# Minibinder design review: a HicB-like antitoxin

The target is a HicB-like antitoxin domain-containing protein from Chloroflexota.

Target sequence: MSKPFHVIRDSIVLEFRREPEGGYTVTVPALPGCLTYGESFEEAMSRIDDAIAGWLAVAKEEDFPILVGEAF

Starting binder: SRRRRERARRQLRELARRLRAGEPLDADALLREAKRLRRQHEEDRGLAFAVYHALRQGISLLGAEGEGKSKRERNRSAAHAIEAAVRRAAQ

Backbone model:
Amino acid sequence: MSKPFHVIRDSIVLEFRREPEGGYTVTVPALPGCLTYGESFEEAMSRIDDAIAGWLAVAKEEDFPILVGEAF
Amino acid sequence: SRRRRERARRQLRELARRLRAGEPLDADALLREAKRLRRQHEEDRGLAFAVYHALRQGISLLGAEGEGKSKRERNRSAAHAIEAAVRRAAQ
């Protein structure tokens, strides 16, 4: 199991994990279920932006509370 | 609940397994599963939302954003994302 590392971008913590087969998975601890995968660091970084935007849009439509700064 | 989270993790792991095995699980089928699982877990809105969104990311990785990659590569990428959701939920 690879050790994760973190990147802070726009005040959002991103958790990257290198996969054994190559590539990176990215999760966003503050946004449950917000995640993606890219074959390179740059691809994963680019794709997580879209994932965050999609997460926020659906959360807004479903009136799901965004609890930034709580319970992590 | 703990049992609900464990069931959701098992369901996501099975979908990832099917993708890696090359079973005929395309974007439309995965979307149907995402909607079904969201309904199944609707009493826990956080869990239902997390499951649904994770599968939406898998769908994105299967689709046009994987253009130029083989179907096997796209399946593997989608499986990686789904497996990451399982790992995060276990923490």

All structures and effects on binding are computed predictions, not measurements.

## Design 1: Arg38→Phe + Phe49→Leu

In the starting binder, Arg38 on helix 2 forms a salt bridge with target Glu62, and Phe49 on helix 3 rests against target Trp55, Val58, Ala59 and Phe64. Following both mutations, the binder is predicted to bind more weakly. It cannot be placed reliably on the target, and neither mutation can be blamed alone. The start remains the template, the best design so far, on which the next is built.

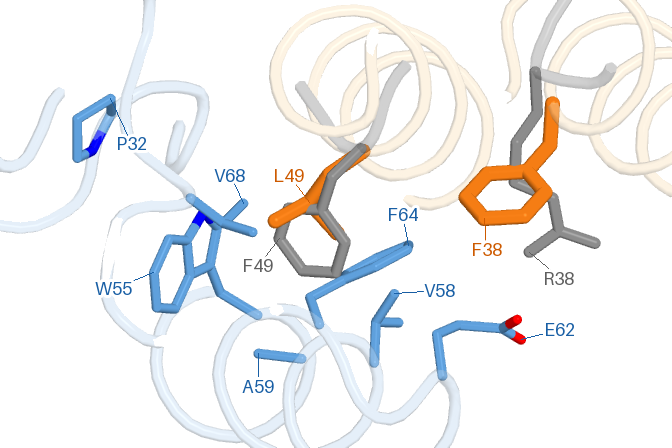
Arg38→Phe + Phe49→Leu near target Trp55, Glu62 and Phe64, with old side chains gray, new ones orange and target residues blue. Dashes in these pictures mark polar contacts in a single prediction; some don't hold up in repeat predictions, and the text doesn't count them.

## Design 2: Glu65→Arg + His80→Glu

Binder loop residue Glu65 pairs with target Arg47, while His80 on helix 4 meets target Glu19, Glu21 and Tyr37. Against the template, predicted binding is about equivalent. Arg65 finds no steady partner, and Glu80 keeps the tyrosine contact but faces two like charges. New hydrogen bonds from helix 3 may compensate. Neither mutation is kept.

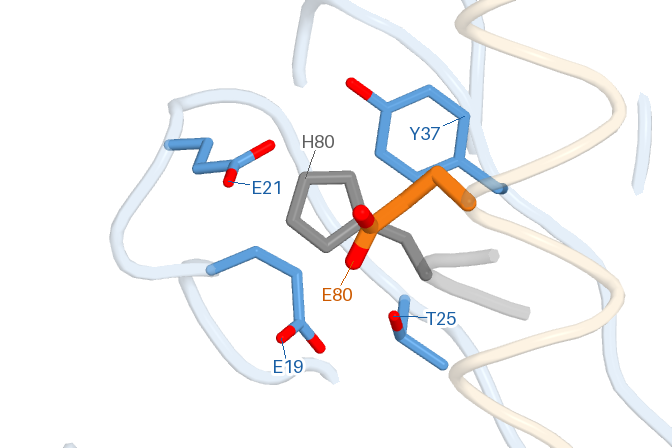
His80→Glu beside target Glu19, Glu21 and Tyr37.

## Design 3: His53→Met

His53, on binder helix 3, touches target Gly33, Cys34 and Trp55. Modeling suggests that with methionine the binder gains a great deal of affinity. Met53 contacts target Gly33, Trp55 and Val58, and binder Ala54 and Gln57 gain hydrogen bonds to target Gly33 and Thr36, respectively. A flexible, nonpolar chain probably fits this hydrophobic patch better than a polar ring. This becomes the template.

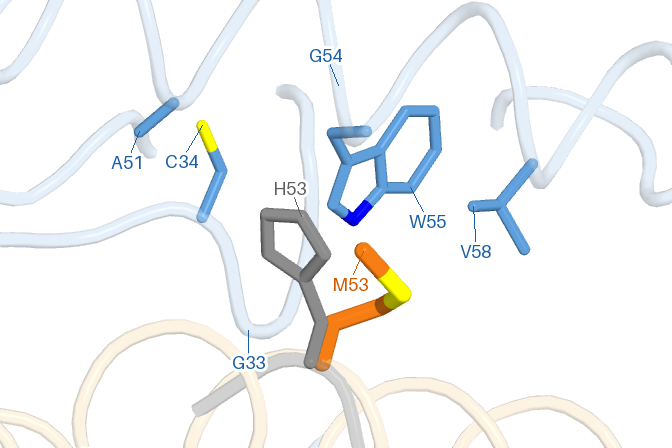
His53→Met among target Gly33, Trp55 and Val58.

## Design 4: Arg45→Tyr

Arg45 on binder helix 3 leans on target Phe64. The tyrosine variant is thought to be less able to bind, and is dropped. Tyr45 meets target Pro65 instead, and binder Phe49 and Ala54 lose contacts, suggesting that the ring disturbs how the helix sits.

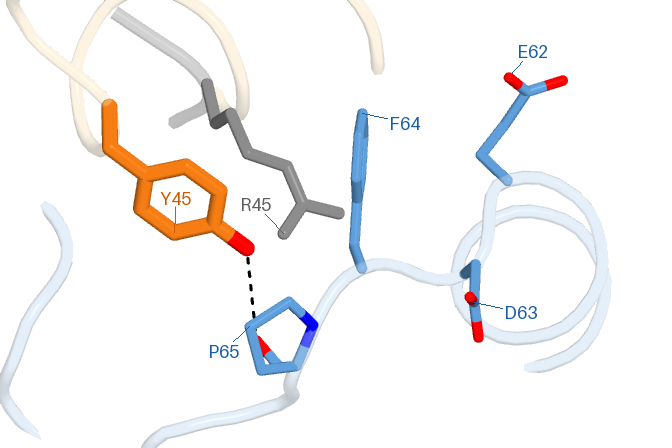
Arg45→Tyr near target Phe64 and Pro65.

## Design 5: Phe49→Tyr

Binder Phe49 sits among target Trp55, Val58, Ala59 and Phe64. Following the addition of a hydroxyl, predicted binding is far weaker. Tyr49 retains only target Phe64, probably because a polar group is costly to bury in this hydrophobic site. The template keeps phenylalanine.

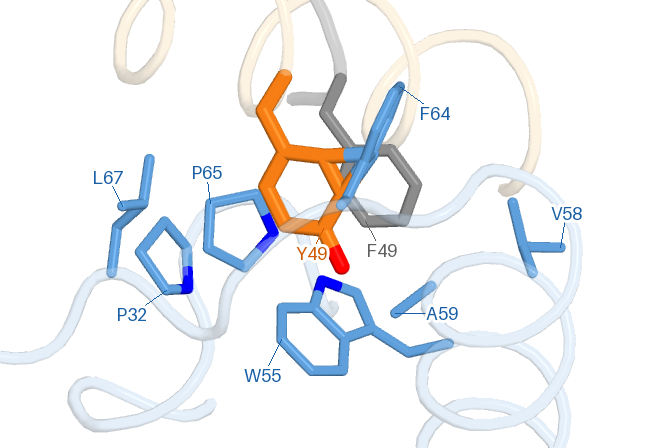
Phe49→Tyr with target Trp55, Val58, Ala59 and Phe64.

## Design 6: Gly46→Arg

Gly46 on binder helix 3 only grazes target Phe64 and Ala71. Against the template, the arginine design is predicted to bind more strongly. Arg46 lies along target Leu67 and Gly69 and hydrogen-bonds to their backbone, while binder helix 1 gains contacts with the target's C-terminal tail. A side chain here plausibly fills space that glycine leaves empty. The template now carries Met53 and Arg46.

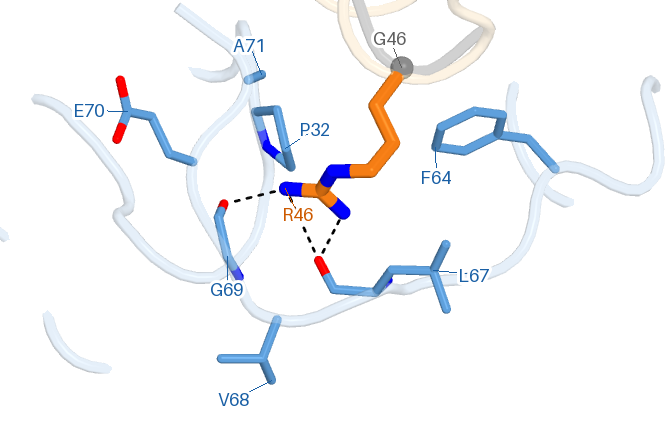
Gly46→Arg near target Phe64, Leu67 and Gly69.

## Design 7: Arg45→Lys

Binder Arg45 still rests on target Phe64. Modeling suggests that with lysine the binder retains its affinity. Lys45 hardly reaches that ring, so a flexible, positive side chain near target Glu62 and Asp63 may matter more than the packing. The template is unchanged.

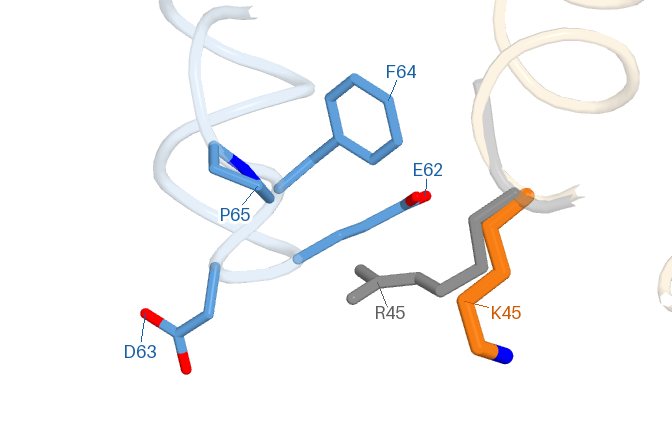
Arg45→Lys beside target Glu62, Asp63 and Phe64.

## Design 8: Phe49→Tyr on the Arg46 template

Binder Phe49 has the same four hydrophobic partners in this template. The tyrosine variant is thought to be much less able to bind, and is set aside. Tyr49 leaves the target's helix for Phe64, Pro65 and Leu67, again suggesting that the original site has no place for a hydroxyl.

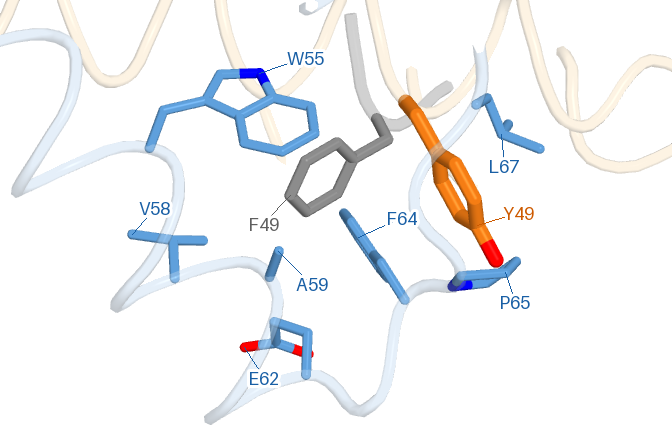
Phe49→Tyr with target Trp55, Phe64, Pro65 and Leu67.

## Design 9: Arg46→Leu + Arg88→Leu

Binder Arg46 holds the backbone of target Leu67 and Gly69, and Arg88 on helix 4 pairs with target Glu70. Following both mutations, the binder is expected to bind about as strongly as before. Leu46 settles on target Pro32 and Phe64, while Leu88 makes little contact. Nonpolar packing at position 46 may substitute for the hydrogen bonds. Both arginines stay in the template.

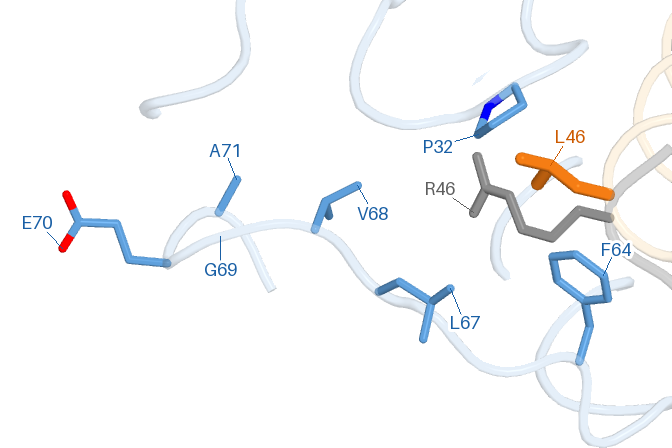
Arg46→Leu near target Pro32, Phe64 and Leu67.

## Design 10: Ala85→Gly

Ala85 on binder helix 4 touches target Phe72. Compared with the template, predicted binding with glycine is weaker, so alanine stays. Gly85 only brushes target Leu35, and binder helix 1 loses tail contacts. Glycine removes packing surface and may also destabilize helix 4.

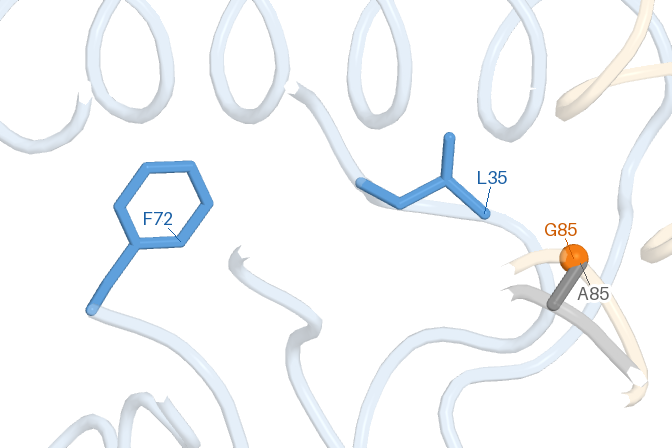
Ala85→Gly with target Leu35 and Phe72.

## Design 11: Ala54→Trp + Arg56→Lys

On binder helix 3, Ala54 touches target Leu35 and shares a backbone hydrogen bond with target Gly33, while Arg56 skims target Val58. Modeling suggests a large loss of affinity, and the pair is dropped. Trp54 touches both partners but lacks the hydrogen bond, and Lys56 stays peripheral. Crowding by tryptophan is the likelier cause, though it is not tested alone.

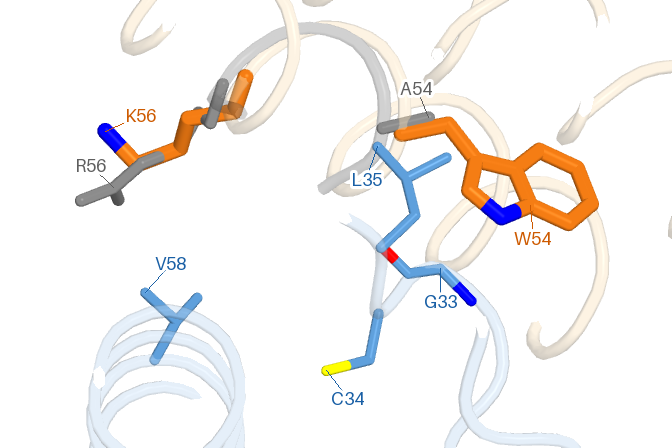
Ala54→Trp + Arg56→Lys near target Gly33, Leu35 and Val58.

## Design 12: Phe49→Val

Binder Phe49 spans target Trp55, Val58, Ala59 and Phe64. Valine is thought to leave the binder far less able to bind, and is not kept. Val49 reaches only target Phe64 and Leu67. Being nonpolar is apparently not enough without the ring's size and shape.

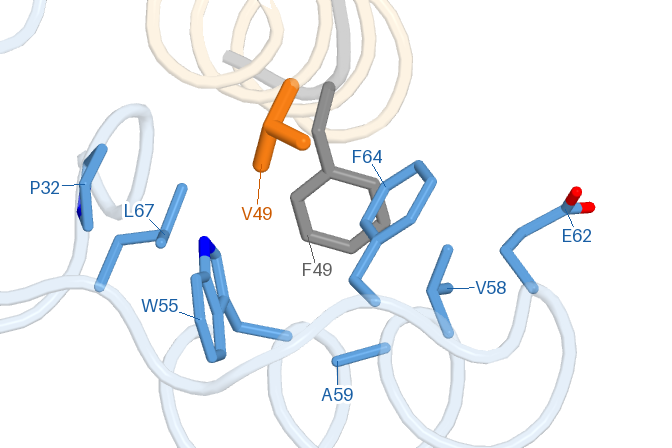
Phe49→Val with target Trp55, Phe64 and Leu67.

## Design 13: Arg9→Lys

Arg9 on binder helix 1 lies against target Phe72. Following the mutation, the binder is predicted to bind more weakly, so arginine stays. Lys9 has no lasting contact, and binder Glu67 replaces Glu65 as the partner of target Arg47, close to target Glu43. These shifts do not clearly explain the loss.

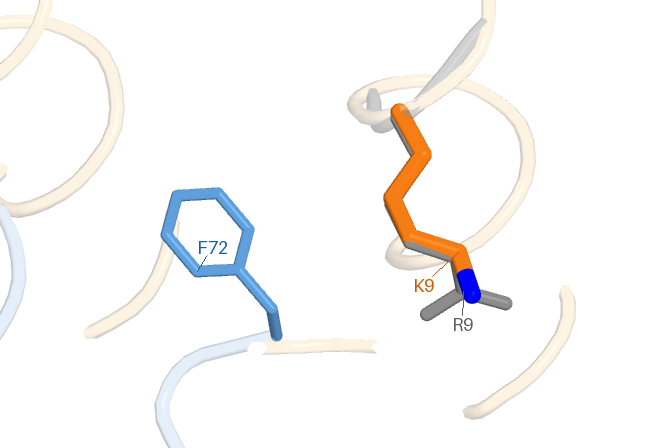
Arg9→Lys beside target Phe72.

## Design 14: His80→Ala

His80 on binder helix 4 contacts target Glu19 and Tyr37. Against the template, alanine gives roughly equivalent predicted binding. Ala80 still touches the tyrosine, suggesting that the histidine ring adds little. The template is unchanged.

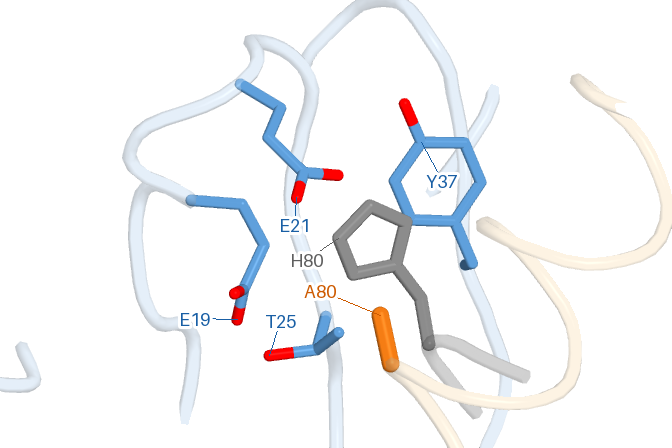
His80→Ala near target Glu19 and Tyr37.

## Design 15: Leu12→Met

Leu12 on binder helix 1 touches target Phe72. Modeling suggests that affinity is retained with methionine. Met12 makes the same contact, as might be expected from a similarly sized nonpolar chain. It is not carried forward.

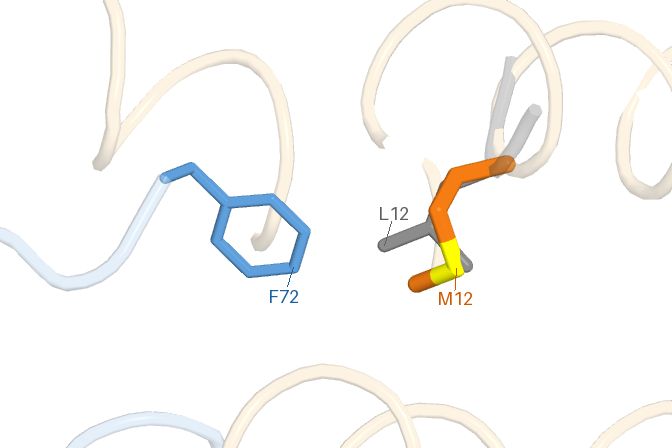
Leu12→Met beside target Phe72.

## Design 16: Glu65→Trp

Binder Glu65 forms a salt bridge with target Arg47, close to target Asp50. The tryptophan variant is thought to be less able to bind, and is dropped. Trp65 covers target Thr36, Arg47, Asp50 and Ala51, but the salt bridge goes, and binder Leu61 and Lys69 each lose a contact. Since design 2 tolerates losing that bridge, bulk may be the problem.

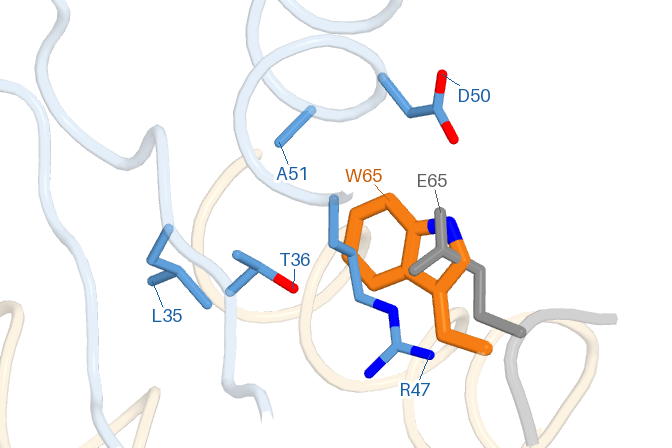
Glu65→Trp among target Thr36, Arg47, Asp50 and Ala51.

## Design 17: Arg5→Leu

Arg5 on binder helix 1 rests on target Ala71 and Phe72. Following the mutation, predicted binding is about as strong as before. Leu5 makes no steady contact, and binder Arg9 and Leu12 also release the target's tail, so these contacts appear dispensable. The template stands.

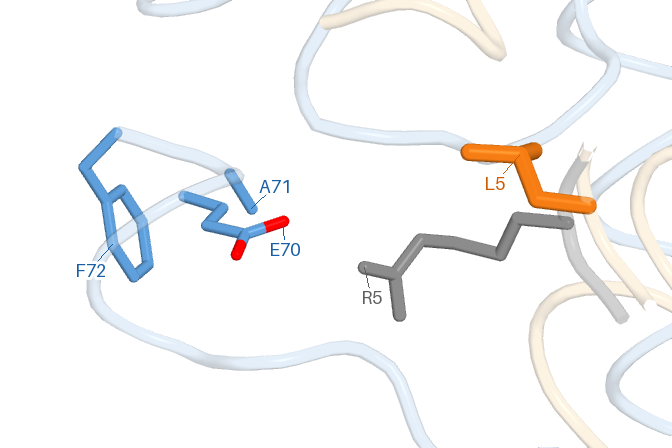
Arg5→Leu near target Ala71 and Phe72.

## Design 18: Gln57→Glu + Ala85→Met

Gln57 on binder helix 3 lies on target Leu35 and hydrogen-bonds to target Thr36, while binder Ala85 touches target Phe72. Against the template, predicted binding is far stronger, and both mutations are kept. Glu57 preserves glutamine's contacts and adds a salt bridge to target Arg47, and Met85 reaches target Leu35, even as helix 1 loses tail contacts. Charge pairing and fuller packing may both help, but their shares cannot be separated.

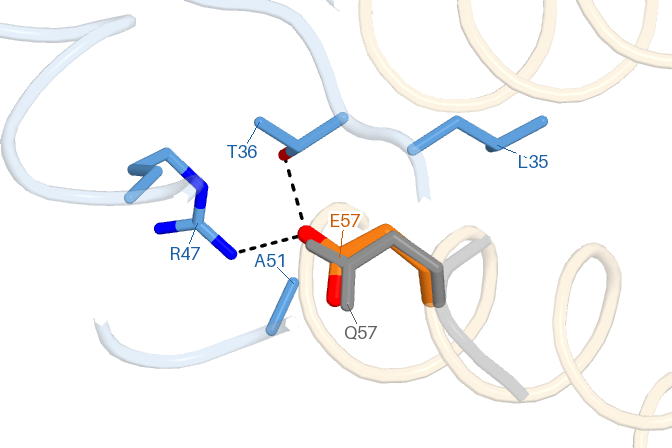
Gln57→Glu with target Leu35, Thr36 and Arg47.

## Gly46→Arg + His53→Met + Gln57→Glu + Ala85→Met

Design 18 is the best overall, predicted to bind far more strongly than the start, with a confidently modeled interface.

Final binder: SRRRRERARRQLRELARRLRAGEPLDADALLREAKRLRRQHEEDRRLAFAVYMALREGISLLGAEGEGKSKRERNRSAAHAIEAMVRRAAQ

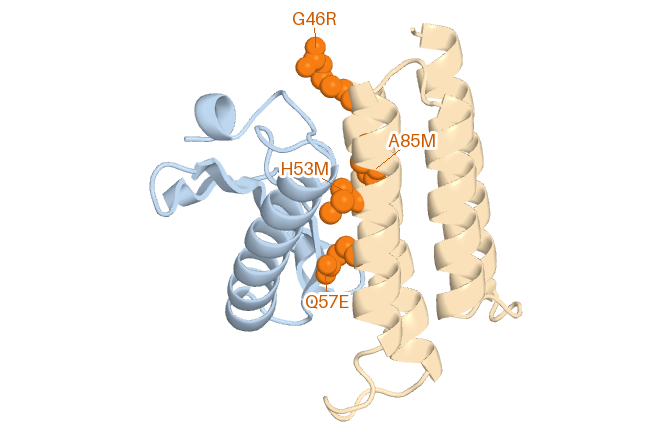
The final complex, with the target pale blue, the binder pale orange and side chains that differ from the start as orange spheres.

## What this target wants

The predictions favor an interface built on binder helix 3, with phenylalanine at 49 and methionine at 53 against the hydrophobic patch around target Trp55 and Val58. They also favor binder Glu57 and Met85, tested only together, facing target Arg47 and Leu35. Binder position 45 suits a flexible, positive residue. Position 46 does better with arginine than glycine, although its tail contacts do not persist in the final model and leucine may serve too.

Binder positions 5, 12 and 80 tolerate the changes tried, and position 54 probably needs to stay small beside target Gly33. In the binder, the predictions argue against tyrosine or smaller aliphatic residues at 49, bulky aromatics at 45, 65 and probably 54, glycine at 85 and lysine at 9.